# Substitutions in a nanobody against a DUF4926 protein

The target is a DUF4926 domain-containing protein from Bacteroidota: MQELQEPFDVLVNGVVYAVFPEEDNVYTIFKAGAEFGKIEKDTGNVWLKLHPETETPMFDNDAEVDAIGQAIINYVPEEDDEDDEDFE

The starting nanobody is: QVQLVESGGGLVQPGGSLRLSCAASGFLGGIFAMAWFRQAPGKEREGVSWLYIRFGLPTYVDSVKDRFTISRHNANNTVYLQMNMLKPEDTAIYYCAALKYAWDYKTRGFEDYWGQGTQVTVSS

The predicted pose of the binder on its target:
Amino acid sequence: MQELQEPFDVLVNGVVYAVFPEEDNVYTIFKAGAEFGKIEKDTGNVWLKLHPETETPMFDNDAEVDAIGQAIINYVPEEDDEDDEDFE
Amino acid sequence: QVQLVESGGGLVQPGGSLRLSCAASGFLGGIFAMAWFRQAPGKEREGVSWLYIRFGLPTYVDSVKDRFTISRHNANNTVYLQMNMLKPEDTAIYYCAALKYAWDYKTRGFEDYWGQGTQVTVSS
Repeated sequence: MQELQEPFDVLVNGVVYAVFPEEDNVYTIFKAGAEFGKIEKDTGNVWLKLHPETETPMFDNDAEVDAIGQAIINYVPEEDDEDDEDFE
Repeated sequence: QVQLVESGGGLVQPGGSLRLSCAASGFLGGIFAMAWFRQAPGKEREGVSWLYIRFGLPTYVDSVKDRFTISRHNANNTVYLQMNMLKPEDTAIYYCAALKYAWDYKTRGFEDYWGQGTQVTVSS
């Protein structure tokens, strides 16, 4: 059983996306609180949105998906994680 | 469980100011935003202002823009709403809300937590 990773948010062009890391370079994304879908980082450093039913890559160009992926790569976790007394 | 306690409401004349406070306690991990909502008599509850915690990004509805300021103190787990140039139409119960991630091996989503509200009355 792999350990479940903590979700985080990223800010892209004034829009906040919630990112829930999954396994194998896959991330579940919410856009401004609404489900956006799953995205995956390919071996070629290309970000692809997954088909909602089959969870297989859709090979469409999508600048929004690319921007979210870049924000995920640049994310730096906070040092003071897991303190239940403070905001994260 | 997140517990929110609002304070600072009261009666004020038009043009006056009030500062609302929202003190948060309990399991605060995973809170990504704090918000203020209000509900006037006979109306649906509406959003007023919210603050994305990690980015320090405040947002306001147009009707309160430039009059209200949302802020927080990191040391106190407290969020504030400074309300200036108050108008009779600002009269409402003001609620603090916390938005938290909800996640496990099957769930990806959010939870919201609410305070009991504090009355703001703007009357001459």

The site spans several target strands and neighboring loops. The nanobody's CDR2 loop meets target Asp9, Val10, Leu11 and Val16, while CDR3 covers a largely nonpolar patch around target Pro7, Ala18 and Phe20. Numbering is sequential along each chain, without an antibody scheme.

All structures and binding effects here are computed, and none has been tested experimentally. Each mutant alters the nanobody and is compared with the parent sequence, the best design so far.

## Gly30 to Arg, Phe55 to Tyr, Tyr101 to Phe

Gly30 has no stable contact, Phe55 lies against target Asp9, Val10, Leu11 and Val16, and Tyr101 touches target Pro7, Phe8 and Phe20 while hydrogen-bonding to Asp9's backbone. This mutant is predicted to bind more favorably than the start and becomes the parent sequence.

Arg30 hydrogen-bonds to the target backbone at Pro7, and Tyr55 at Asp9. Phe101 loses its hydrogen bond but reaches target Ala18, and binder Phe32 joins the interface. Any of these changes could contribute.

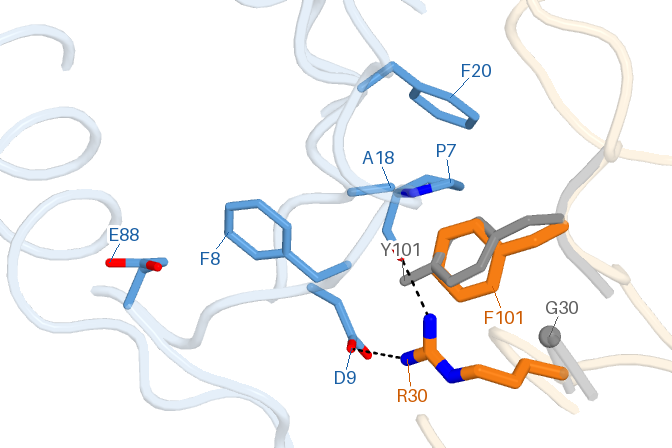
Tyr101 to Phe and Gly30 to Arg near target Pro7, Asp9 and Phe20, with old side chains gray, new ones orange and target residues blue. In every panel, a dashed line is a polar contact in that particular model; the text counts only contacts that most of the models share.

## Tyr105 to Trp, Phe110 to Ser

Tyr105 touches target Leu4, and Phe110 covers target Ala18, Phe30 and Gly33. Binding probably deteriorates sharply, so the parent sequence stays. No reliable pose emerges, but serine may be too small and polar for that hydrophobic patch.

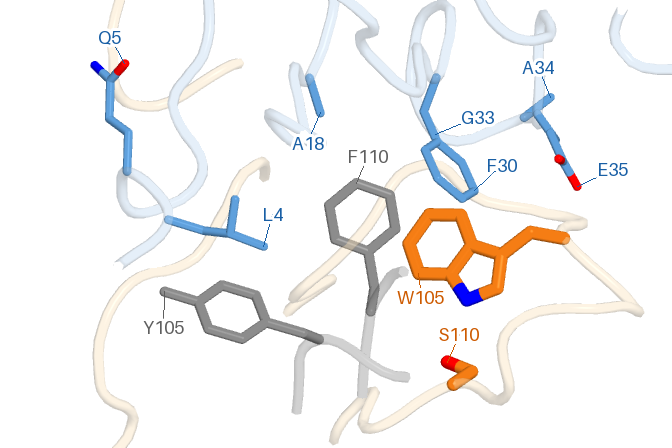
Phe110 to Ser and Tyr105 to Trp, overlaid on the earlier pose, near target Leu4, Ala18 and Phe30.

## Tyr55 to Met, Phe101 to Leu, Arg108 to Thr

Tyr55 bonds to target Asp9's backbone, Phe101 rests on target Pro7 and Phe20, and Arg108 forms a salt bridge with target Glu22. The mutant is predicted to stick far worse and is dropped. Its placement is uncertain, though losing aromatic rings and a charge together is plausibly costly.

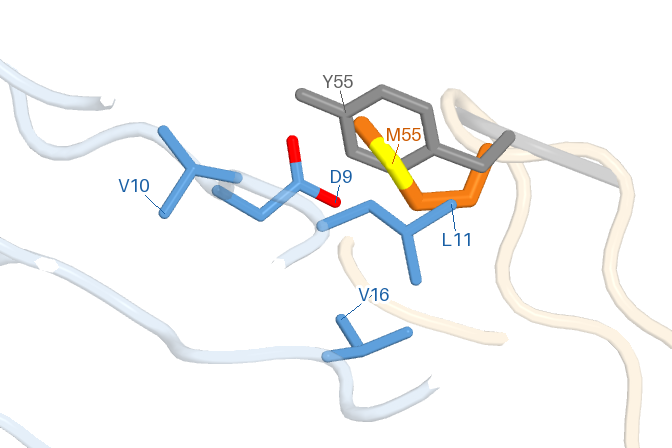
Tyr55 to Met beside target Asp9, Val10, Leu11 and Val16.

## Arg54 to Lys, Gly109 to Leu, Phe110 to Tyr

Arg54 pairs with target Glu78, Gly109 grazes target Phe20 and Phe30, and Phe110 sits against target Ala18 and Phe30. Modeled binding is far less favorable, and the parent sequence stands. Without a dependable structure, crowding by leucine or the added hydroxyl is only a guess.

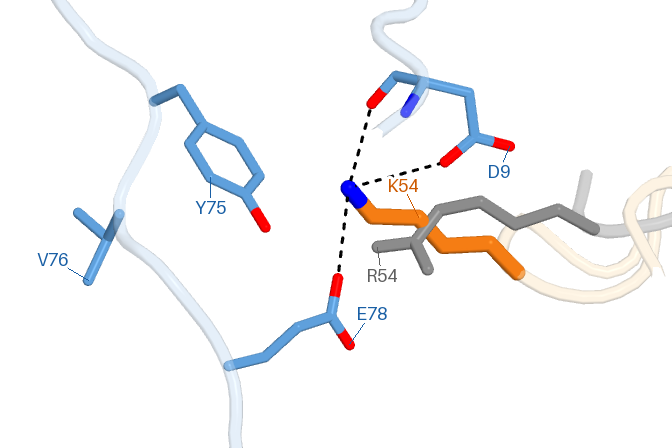
Arg54 to Lys near target Asp9, Tyr75 and Glu78.

## Arg30 to Met, Arg54 to Lys, Phe101 to Met

Arg30 bonds to target Pro7's backbone, Arg54 pairs with target Glu78, and Phe101 covers the patch around target Phe20. Binding probably weakens, so none is kept.

Met30 loses the hydrogen bond, Lys54 pairs with target Asp9 instead, and Met101 still covers the patch. A flexible chain may reach the same neighbors as a ring yet fit them less well.

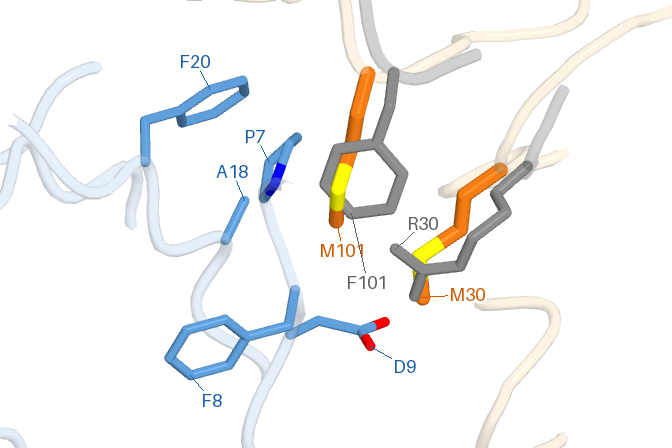
Phe101 to Met and Arg30 to Met near target Pro7, Phe8 and Phe20.

## Tyr55 to Leu, Phe101 to Leu

Both rings touch target Asp9, with Tyr55 extending to target Val16 and Phe101 to target Phe20. The mutant is expected to stick far worse and is discarded. Its pose is unresolved; the leucines may together supply too little flat surface.

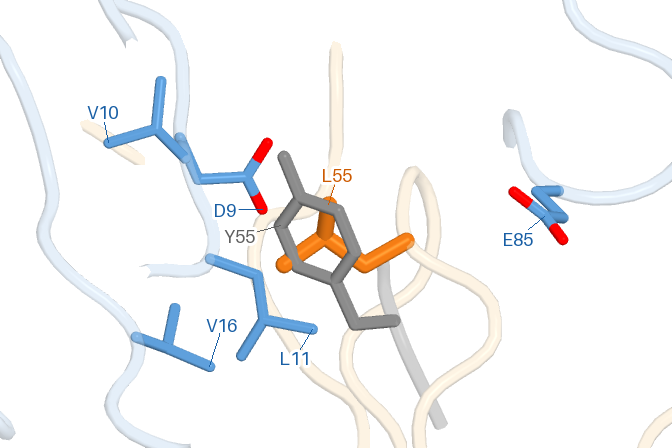
Tyr55 to Leu beside target Asp9, Leu11 and Val16.

## Tyr55 to Leu, Phe101 to Asn

The same rings flanking target Asp9 are replaced, now with an amide at 101. In simulations, predicted binding is far less favorable, leaving the parent sequence in place. No trustworthy pose results, but asparagine seems poorly suited to nonpolar target Pro7, Ala18 and Phe20.

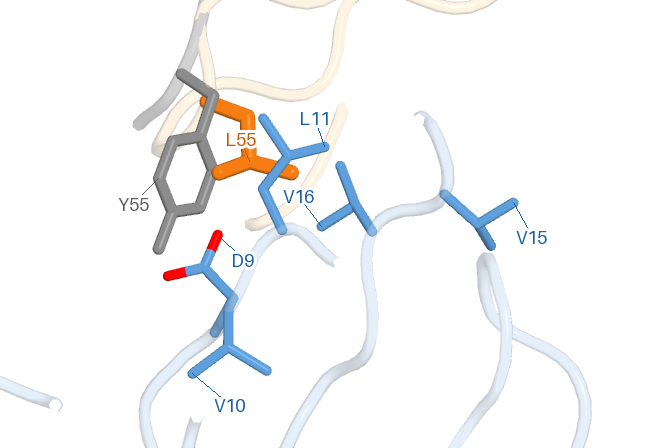
Tyr55 to Leu, overlaid on the earlier pose, beside target Asp9, Leu11 and Val16.

## Arg30 to Leu, Tyr52 to Gln, Ala102 to Gly

Arg30 bonds to target Pro7, Tyr52 touches target Val16 and Ala32, and Ala102 brushes target Phe20. Binding probably deteriorates greatly, and the mutant is dropped. Its contacts cannot be assigned, though leucine's side chain cannot hydrogen-bond and glycine may loosen CDR3.

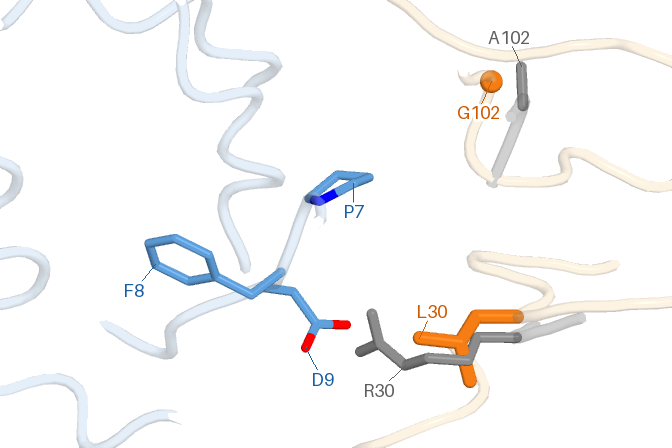
Arg30 to Leu and Ala102 to Gly near target Pro7, Phe8 and Asp9.

## Tyr55 to Phe, Phe101 to Tyr, Tyr105 to Glu

The rings beside target Asp9 revert to their starting forms, and Tyr105, which touches target Leu4, becomes acidic. This mutant is predicted to stick far worse and is set aside. Its pose is uncertain; the relocated hydroxyl or the charge near a leucine could be responsible.

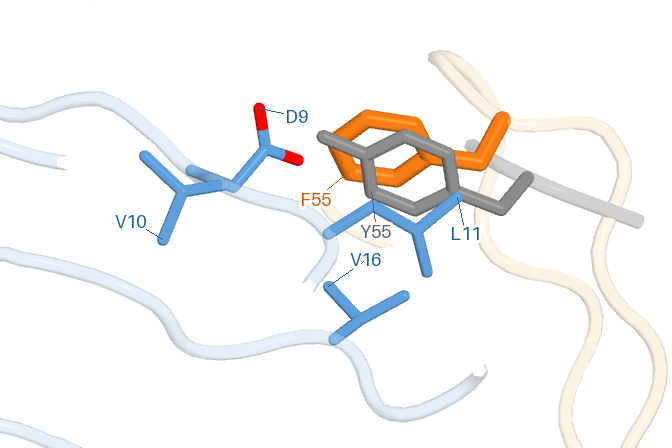
Tyr55 to Phe beside target Asp9, Val10, Leu11 and Val16.

## Phe32 to Tyr, Arg54 to Val, Leu57 to Tyr

Phe32 touches target Asp9, Val16, Ala18 and Ala32, Arg54 pairs with target Glu78, and Leu57 meets target Val16. Modeled binding is less favorable, so the parent sequence remains.

Tyr32 gains a hydrogen bond to target Val16's backbone, and Tyr57 reaches target Leu11. Losing the salt bridge and the packing against target Ala32 may outweigh these additions.

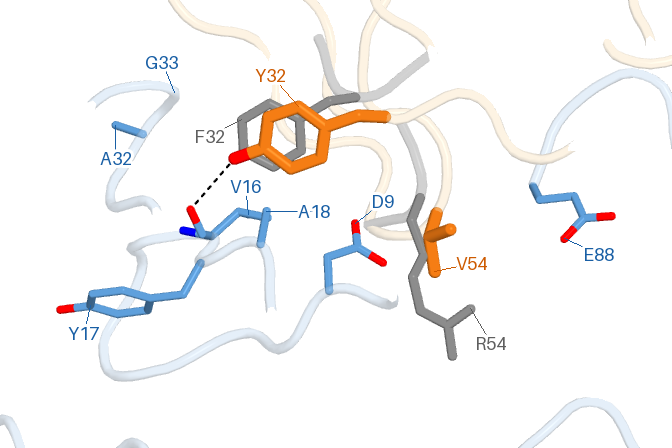
Phe32 to Tyr and Arg54 to Val near target Asp9, Val16 and Ala32.

## Arg54 to Asp, Phe101 to Gln

Arg54 contacts target Asp9 and Glu78, while Phe101 lies on target Pro7, Ala18 and Phe20. Binding probably falls steeply, and neither substitution is kept. No clear pose emerges, but an acid would likely repel acidic neighbors, and glutamine would make a hydrophobic contact polar.

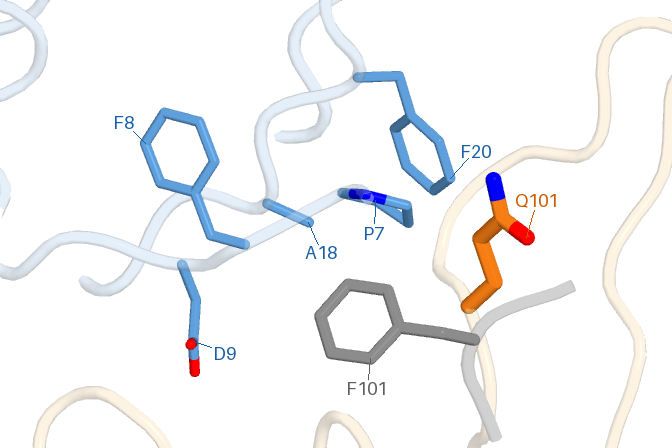
Phe101 to Gln, overlaid on the earlier pose, near target Pro7, Ala18 and Phe20.

## Arg30 to Tyr, Tyr55 to Leu

Arg30 and Tyr55 hydrogen-bond to the target backbone at Pro7 and Asp9, respectively. The mutant is predicted to stick better and becomes the parent sequence.

Tyr30 keeps the bond and also packs against target Pro7, while Leu55 retains only packing with target Asp9 and Val16. Binder Trp103 and Arg108 regain target Leu4 and Thr28, respectively. These gains may offset the smaller footprint at 55. The result also suggests that replacing Phe101 hurt the earlier Leu55 mutants.

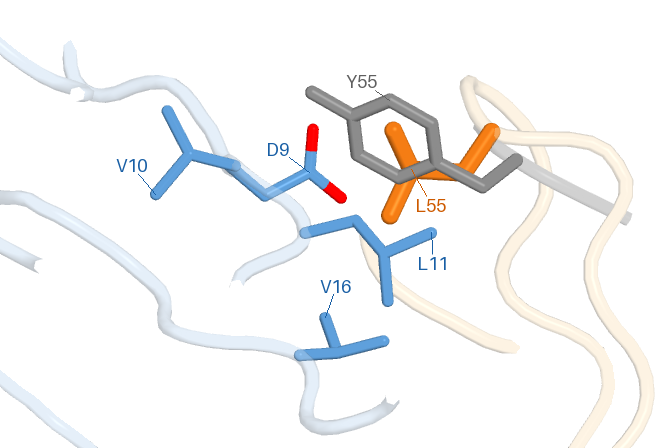
Tyr55 to Leu beside target Asp9, Val10, Leu11 and Val16.

## Tyr30 to Arg, Leu55 to Tyr, Tyr105 to Glu

Tyr30 holds target Pro7, Leu55 touches target Asp9 and Val16, and Tyr105 skims target Leu4. In simulations, this mutant is predicted to bind less favorably, so it is dropped.

Tyr55 bonds to the target backbone at Asp9 and Leu11, but the pose shifts. Glu105 finds no lasting partner, binder Trp103 leaves target Leu4, and binder Arg108 loses its salt bridge. Glutamate may unsettle CDR3, although the reversions could also matter.

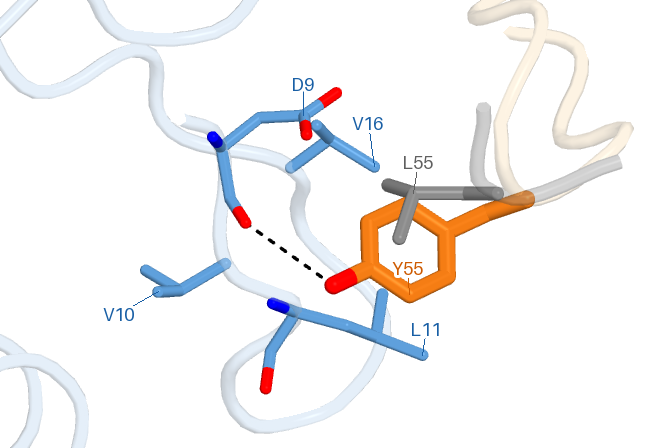
Leu55 to Tyr beside target Asp9, Val10, Leu11 and Val16.

## Ile53 to Val, Phe101 to Tyr

Ile53 has no consistent contact, and Phe101 touches target Pro7, Phe8 and Phe20. Binding probably deteriorates, and the parent sequence stays.

Val53 remains uninvolved, Tyr101 loses target Phe8, and binder Arg54 replaces Tyr30 in bonding to target Pro7. The added hydroxyl may disturb local packing.

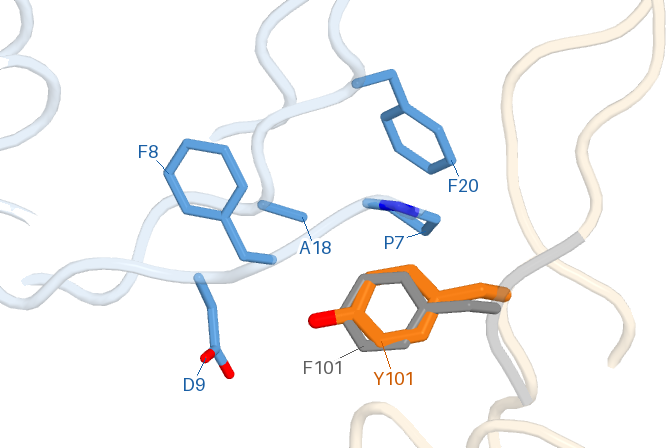
Phe101 to Tyr near target Pro7, Phe8 and Phe20.

## Leu55 to Tyr, Gly56 to Asp, Asp104 to Ser

Leu55 meets target Asp9 and Val16, Gly56 has no regular partner, and Asp104 grazes target Leu4. The mutant is expected to stick better, and all three substitutions carry forward.

Tyr55 recovers its bond to target Asp9's backbone and its packing with Val10 and Leu11. Binder Arg54 gains packing with target Asp9 and Tyr75, although binder Tyr30 leaves target Pro7. Broader CDR2 coverage may help; the contacts reveal no role for Asp56 or Ser104.

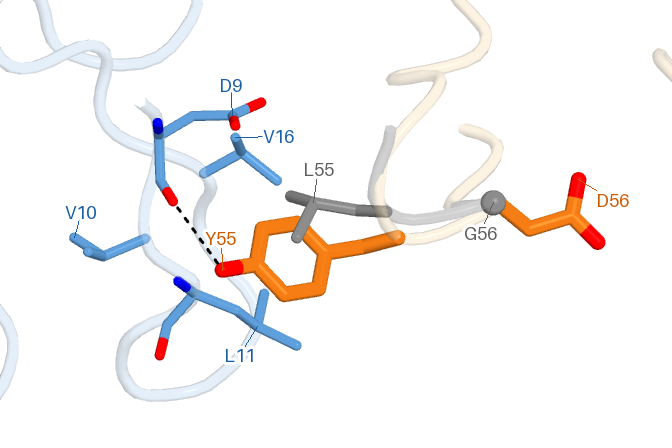
Leu55 to Tyr and Gly56 to Asp near target Asp9, Leu11 and Val16.

## Ile31 to Trp, Phe32 to Val, Arg54 to Lys

Ile31 touches target Phe87, Phe32 covers target Val16 and Ala18, and Arg54 bridges target Asp9 and Glu78. Modeled binding is far less favorable, so the parent sequence stands. The pose is unreliable, but valine may leave a gap, and lysine may span the acids less readily.

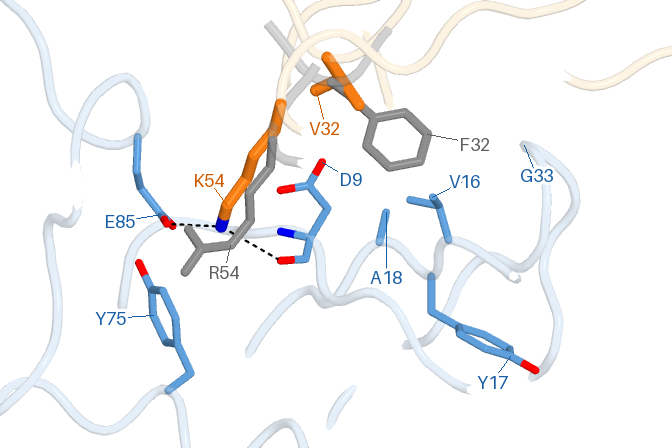
Arg54 to Lys and Phe32 to Val near target Asp9, Val16 and Ala18.

## The resulting design and what the target favors

The best design carries Gly30 to Tyr, Phe55 to Tyr, Gly56 to Asp, Tyr101 to Phe and Asp104 to Ser. It is predicted to bind far better than the start, with moderate confidence in the modeled interface.

Its sequence is: QVQLVESGGGLVQPGGSLRLSCAASGFLGYIFAMAWFRQAPGKEREGVSWLYIRYDLPTYVDSVKDRFTISRHNANNTVYLQMNMLKPEDTAIYYCAALKFAWSYKTRGFEDYWGQGTQVTVSS

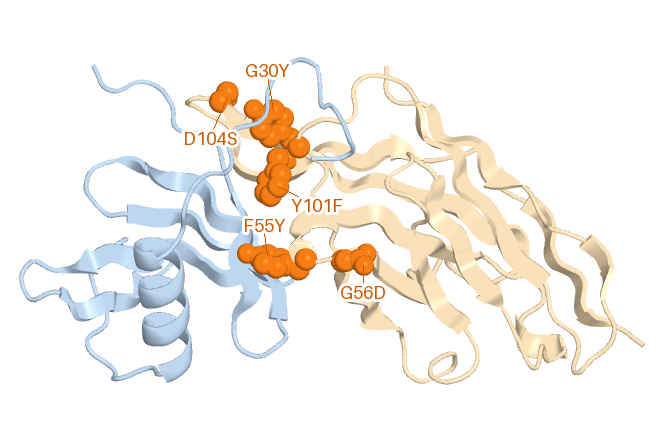
The final complex, with the target pale blue, the binder pale orange and side chains that differ from the start as orange spheres.

The predictions favor aromatic side chains over the target's nonpolar surface: binder Phe101 on target Pro7, Ala18 and Phe20, Phe110 on target Phe30, Phe32 and Tyr52 on target Val16, and Trp103 and Tyr105 on target Leu4. Tyrosine at binder positions 30 and 55 combines packing with hydrogen bonds, to target Glu6 and Asp9 respectively, although Leu55 is tolerated alongside Tyr30. Arginine suits binder position 54, facing target Asp9 and Glu78, and position 108, facing target Glu22.

The predictions disfavor every mutant that replaces Phe101, Phe110, Arg54 or Arg108, or puts glutamate at binder position 105. Because substitutions come in groups, these preferences for individual positions remain inferences.